Target, the Smr domain of ribosome rescue factor SmrB from Buchnera aphidicola subsp. Acyrthosiphon pisum: IDLHGLTQHQAQQALGELITTCQKEKIFCAHIMHGHGKHILKKQTPFWLSQHPDIIAFHEAPKFFGSDAAIIVIIE

Starting binder, a 122-residue nanobody (VHH): QVQLQESGGGLVQPGGSLRLSCAASGFSSSSKSSSWVRQAPGEGREWVSDIFFRDDSTYYADSVKGRFTIARDNVKNTLYLLMDSLKSDDTAVYYCARDSGEYTGGPIRYYWGQGTQVTVSS

The predicted pose of the binder on its target:
Amino acid sequence: IDLHGLTQHQAQQALGELITTCQKEKIFCAHIMHGHGKHILKKQTPFWLSQHPDIIAFHEAPKFFGSDAAIIVIIE
Amino acid sequence: QVQLQESGGGLVQPGGSLRLSCAASGFSSSSKSSSWVRQAPGEGREWVSDIFFRDDSTYYADSVKGRFTIARDNVKNTLYLLMDSLKSDDTAVYYCARDSGEYTGGPIRYYWGQGTQVTVSS
């Protein structure tokens, strides 16, 4: 999912919908793009993920998949 | 048809070491990563480690950092988990997993092996 350009409310809602869809379809992993540097979503996205009870883990995406502008999330 | 086959599990003493292997076959060149995930009796699945094939970037759960090493042999198409300083909390069935290659911003479907049992007890 690409959260770049969304408001914080829109991004949080989209992230919640993504996680719910993954759970319904039994999908364990997702790729989330949130944008670079000065974007508020770079800080907010990890915070929201850390708060979500069904997220097992998350980490920065590797170099070729967005690095510090993206996250790999592991979903229960 | 894709296949993942884990091996190398067993009984080991606390403080001991073990190397798990996962042989992969049938995956397309678009597949990007592999993972180790473990499940203790009566628990949910716990992610252990990821490796990404293009640059061998590795990531670890806090519970195993400094003790476990994920590695792979591209020629043999085999994934490894080198486990050192094993503790009773590491007792679990260990599964390897590999993506279907859908890194386009969104859900990533995994294929799973059957698992190998690791038991750490004195």

The site on the target comprised strand residues (including C29, H31, M33, H59 and I72), helical residues (L18, C22, E25 and K63 to F65) and loop residues (including I1, I27, F28 and P62). Numbering is sequential along each chain and follows no antibody scheme. All structures and binding outcomes described here were computed predictions, not measurements.

## Candidate 1

S33L/R54I changed CDR1 and CDR2 of the starting binder, which had no reliable pose and thus no assignable contacts. When these edits were introduced, predicted binding weakened. The binder still could not be placed, so contacts offered no explanation. The starting sequence remained the working design.

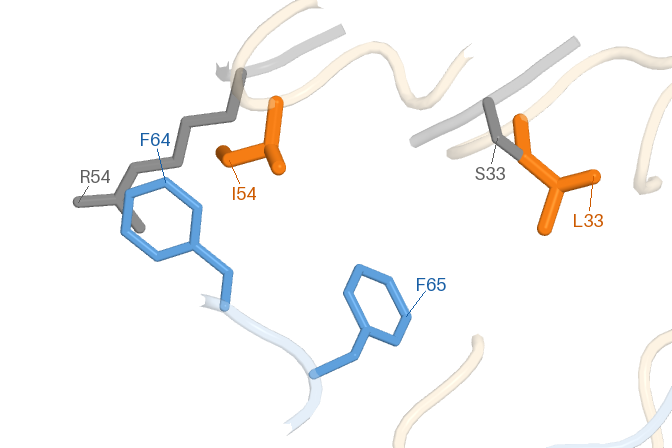
R54I and S33L with target F64 and F65, showing old side chains in gray, new ones in orange and target residues in blue. These views use one predicted model apiece and draw its polar contacts as dashes; the discussion ignores those that don't recur across predictions.

## Candidate 2

K32Q/S33L/S34A/Y110F changed CDR1 and CDR3 of the same unplaced binder. Compared with the working design, it produced tighter predicted binding and was carried forward. A defined pose emerged, with binder F110 against target F28 and C29, and Q32 against target F65. Binder L33 grazed target C29, while A34 made no consistent contact. Removing the hydroxyl at position 110 may have suited that nonpolar patch, but no edit was isolated.

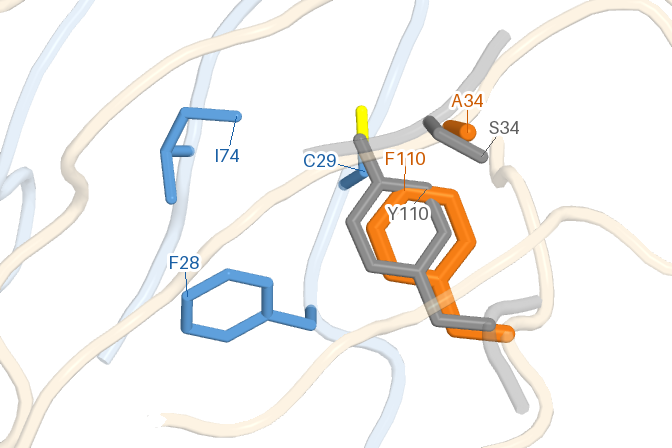
Y110F and S34A with target F28, C29 and I74.

## Candidate 3

F52I replaced a CDR2 ring that lay against target P62, F65 and I72. In its presence, modelled binding appeared diminished, and the edit was dropped. The pose became uncertain, suggesting that the smaller, branched side chain could not replace the ring's packing in this background.

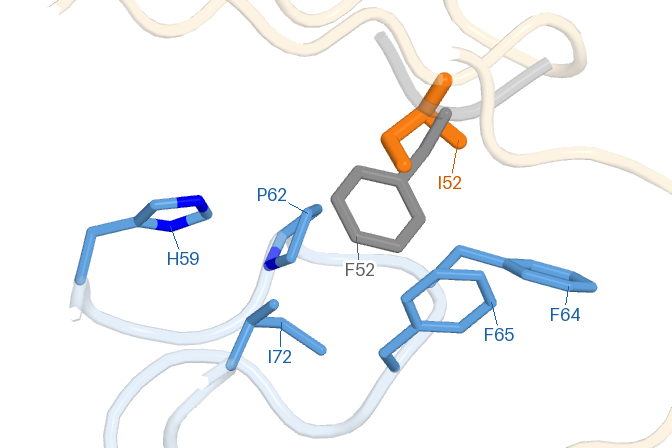
F52I with target H59, P62, F64, F65 and I72.

## Candidate 4

G105W/R109Y altered CDR3, where G105 shared a backbone hydrogen bond with target I1, and R109 formed a salt bridge with target E25 and touched I27. With these edits, predicted binding stayed about the same, and the working design was kept.

W105 preserved the backbone bond and spread over target I1, D2, H31, M33 and A70. Y109 still touched I27 but could not form the salt bridge. Elsewhere, binder Q32, Y59 and I108 gained contacts with target F64, E60 and H31, respectively. The added contacts and the lost charge pair may have offset each other.

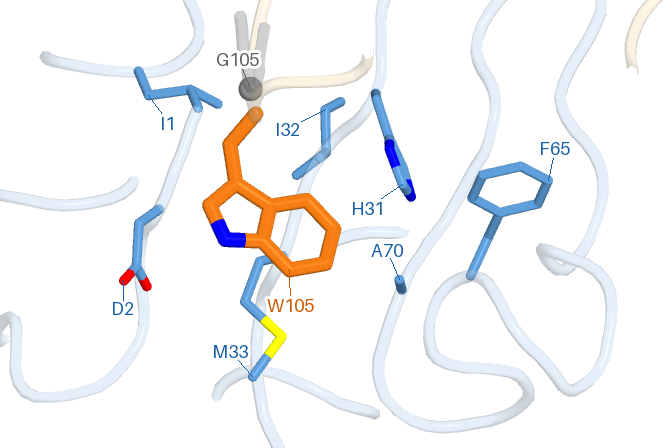
G105W with target I1, D2, H31, M33 and A70.

## Candidate 5

F52I/G105P replaced the ring contacting target P62, F65 and I72, and the glycine bonded to target I1. Relative to the working design, it gave slightly tighter predicted binding and was adopted.

I52 reached only P62, while P105 rested on target I1, D2 and M33. Binder S35 and W47 gained contact with target F28, W47 left target H59, and I108 met target H31. Since F52I alone had been unfavorable, G105P evidently compensated, perhaps by adding packing and stiffening CDR3.

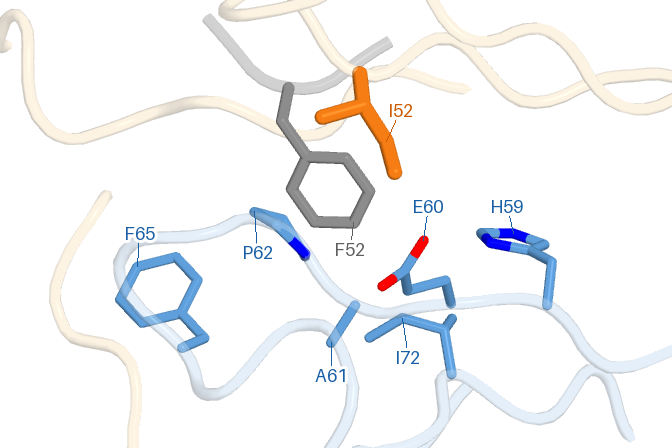
F52I with target H59, P62, F65 and I72.

## Candidate 6

In L33E/D50Y/G106Q, the outgoing L33 grazed target C29, D50 hydrogen-bonded to target H59, and G106 paired with the backbone of target H31. With these edits present, modelled binding appeared greatly diminished, and they were discarded. No dependable pose remained. A charge near nonpolar surface, a bulky ring at position 50 or the loss of glycine's backbone freedom could each have contributed.

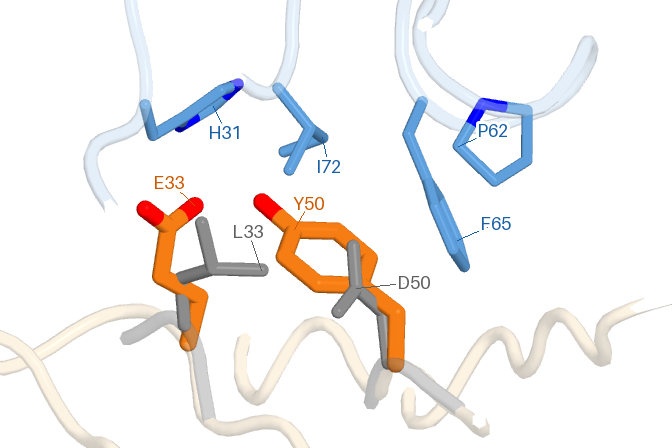
D50Y and L33E, with the old binder laid onto the new pose, alongside target H31, P62, F65 and I72.

## Candidate 7

S29F/S30D changed CDR1, where S29 had no consistent target contact and S30 only brushed target F65. When the pair was introduced, predicted binding was essentially unchanged, and it was not retained. Neither new residue engaged the target, which probably explained the neutral result. Binder R54 shifted from target F64 to the K63 backbone, and Y103 from target F65 to M33 and F64.

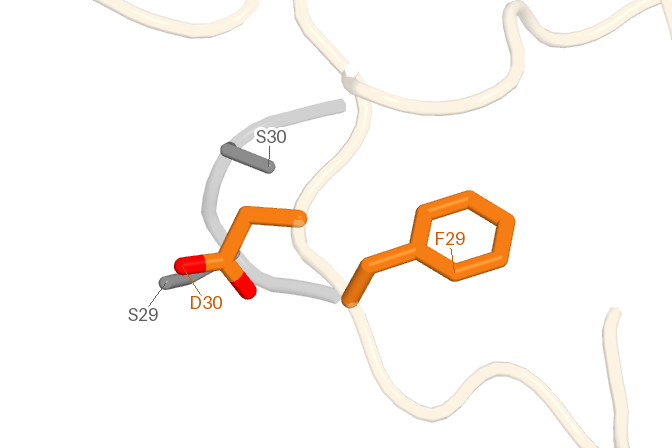
S30D and S29F, with no target residue near enough to draw.

## Candidate 8

D50M/P107N replaced the aspartate bonded to target H59 and a CDR3 proline nestled against target L18, C22 and I27. Compared with the working design, it produced far looser predicted binding and was rejected. The binder could no longer be placed reliably. Methionine probably could not preserve the hydrogen bond, and asparagine may have been too polar or flexible for the proline's site, but the effects were not separated.

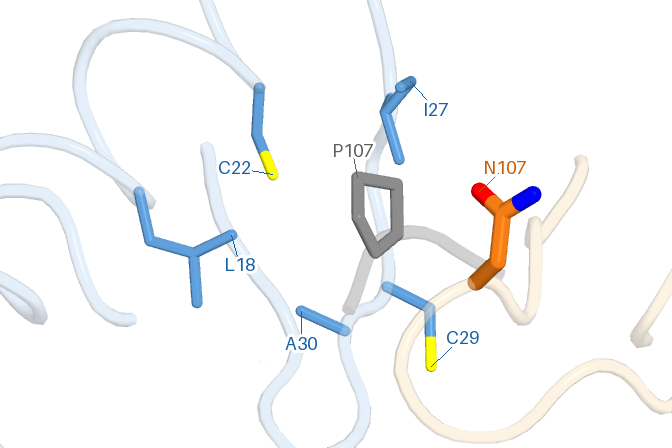
P107N with target L18, C22, I27, C29 and A30.

## Candidate 9

S29F/S100R replaced serines in CDR1 and CDR3, neither in regular contact with the target. In its presence, modelled binding appeared enhanced, and this became the working design. F29 and R100 made no lasting target contact either, so the contacts did not explain the gain.

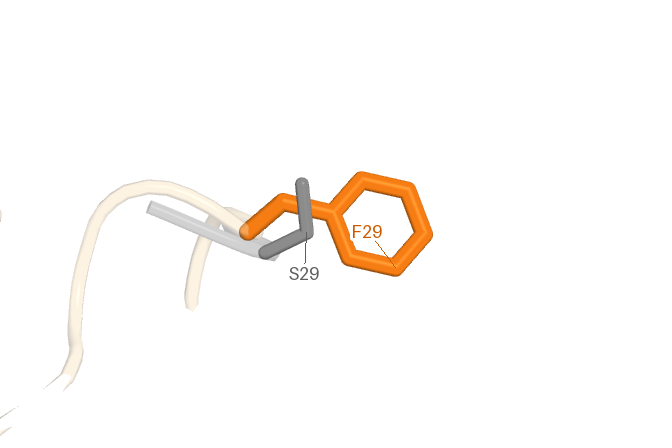
S29F, with no target residue near enough to draw.

## Candidate 10

S30D/Q32P/P105L/P107I spanned CDR1 and CDR3. Binder S30 had no stable partner, Q32 touched target P62, P105 bonded to the target I1 backbone and contacted I1 and M33, and P107 covered target L18, C22 and I27. With these edits, predicted binding weakened sharply, and the working design stood. No credible pose was found. Isoleucine kept position 107 nonpolar, so altered loop shape from removing or adding prolines was a plausible cause.

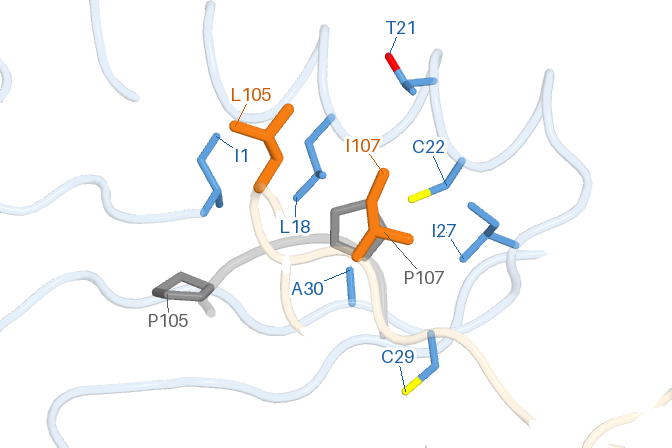
P107I and P105L with target I1, L18, C22 and I27.

## Candidate 11

D50H/Y59N changed CDR2 residues that both leaned on target H59, with D50 also hydrogen-bonding to it. Against the working design, the pair yielded slightly tighter predicted binding and was kept. H50 and N59 each touched and hydrogen-bonded to target H59, while binder W47 lost contact with target A57. The added polar partner for the histidine may have supplied the small gain.

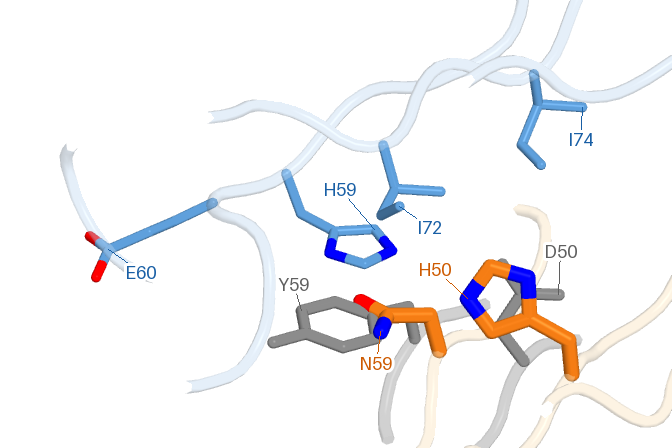
D50H and Y59N with target H59, E60, I72 and I74.

## Candidate 12

H50D/R54S/N59Y reverted both residues bonded to target H59 and shortened R54, which lay against target F64. In its presence, modelled binding appeared slightly enhanced, and the candidate was carried forward.

D50 and Y59 resumed their earlier contacts, and S54 only skimmed target P62 and K63. Binder Q32 and W47 regained target P62 and A57, respectively, while P105 lost its backbone bond to target I1. The sole difference from candidate 9 was R54S, suggesting that a small neutral residue suited this spot, possibly by removing positive charge near target K63.

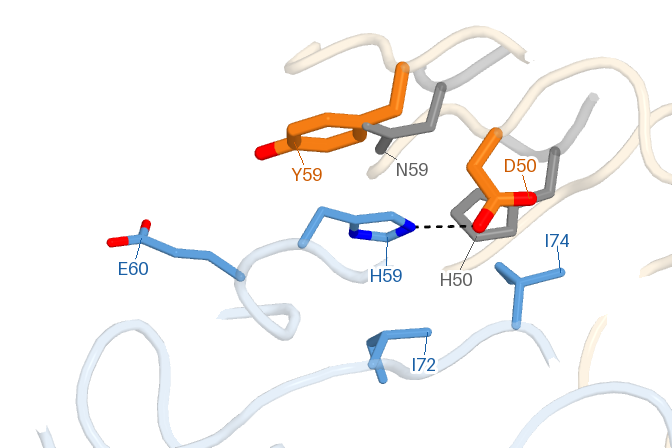
H50D and N59Y with target H59, E60, I72 and I74.

## Candidate 13

I52E/P107G replaced the isoleucine on target P62 and the proline on target L18, C22 and I27. Once it was introduced, predicted binding weakened greatly, and it was set aside. The pose was no longer well defined. Both edits removed nonpolar surface, and glycine probably loosened CDR3, so either could have been responsible.

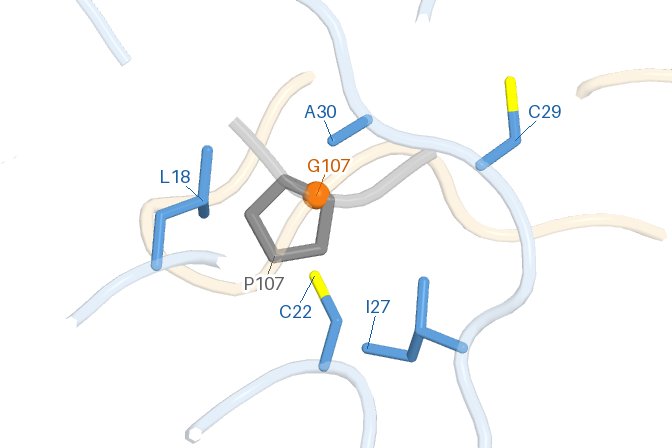
P107G with target L18, C22, I27, C29 and A30.

## Candidate 14

Q32E placed a charge on a CDR1 residue that contacted target P62 and F64. Compared with the working design, it produced slightly tighter predicted binding and was adopted. E32 kept those contacts, added target F65 and hydrogen-bonded to the K63 backbone. Binder L33, P105 and I108 gained contact with target I72, H31 and F65, respectively. A carboxylate is a strong hydrogen-bond acceptor and may have suited the start of this short helix.

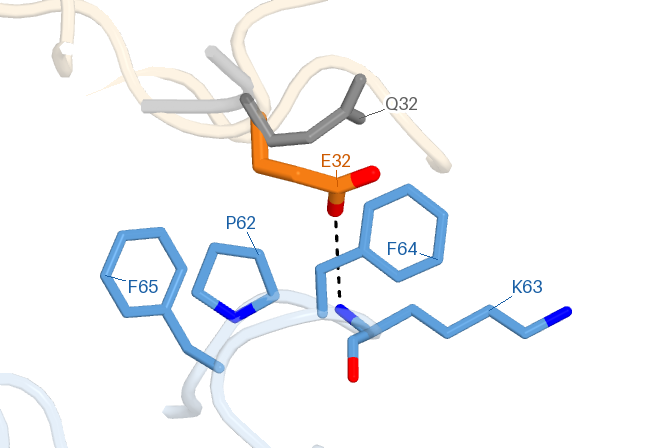
Q32E with target P62, K63, F64 and F65.

## The resulting design

Candidate 14 was the best overall, carrying S29F/K32E/S33L/S34A/F52I/R54S/S100R/G105P/Y110F. Its predicted binding was far better than that of the starting binder, although the modelled interface was only moderately confident.

Final sequence: QVQLQESGGGLVQPGGSLRLSCAASGFSFSSELASWVRQAPGEGREWVSDIIFSDDSTYYADSVKGRFTIARDNVKNTLYLLMDSLKSDDTAVYYCARDRGEYTPGPIRFYWGQGTQVTVSS

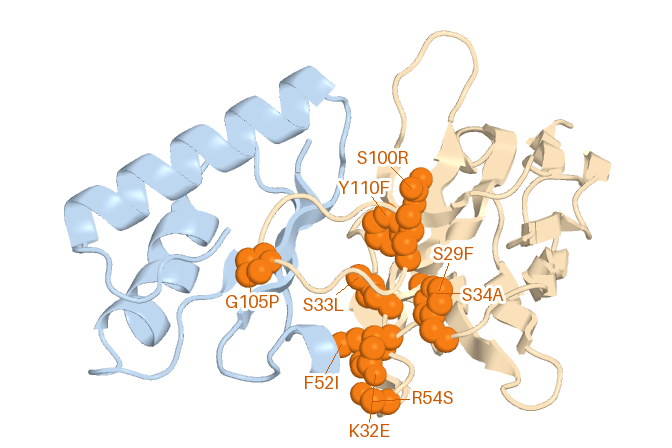
The final complex, with the target in pale blue, the binder in pale orange and side chains that differ from the start as orange spheres.

## What the target wanted

The predictions favored a CDR3 whose backbone at P105, G106 and I108 hydrogen-bonded to target I1, H31 and C29, respectively. Binder P107 covered target L18, C22 and I27, and R109 paired with target E25. Target F28 was surrounded by mostly nonpolar binder residues: F110, S35 and framework V37, W47 and W112.

Along target P62 to F65, the favored design offered an acceptor at E32, nonpolar packing from I52 (tolerated alongside P105), an aromatic ring at Y103 and a small residue at position 54. Target H59 was served by a hydrogen-bonding aspartate or histidine at binder position 50.

The predictions disfavored candidates that replaced P107 or G106, put methionine or tyrosine at position 50, or put glutamate at position 33 or 52. Each of these edits came with others, so they are best avoided as likely rather than established liabilities.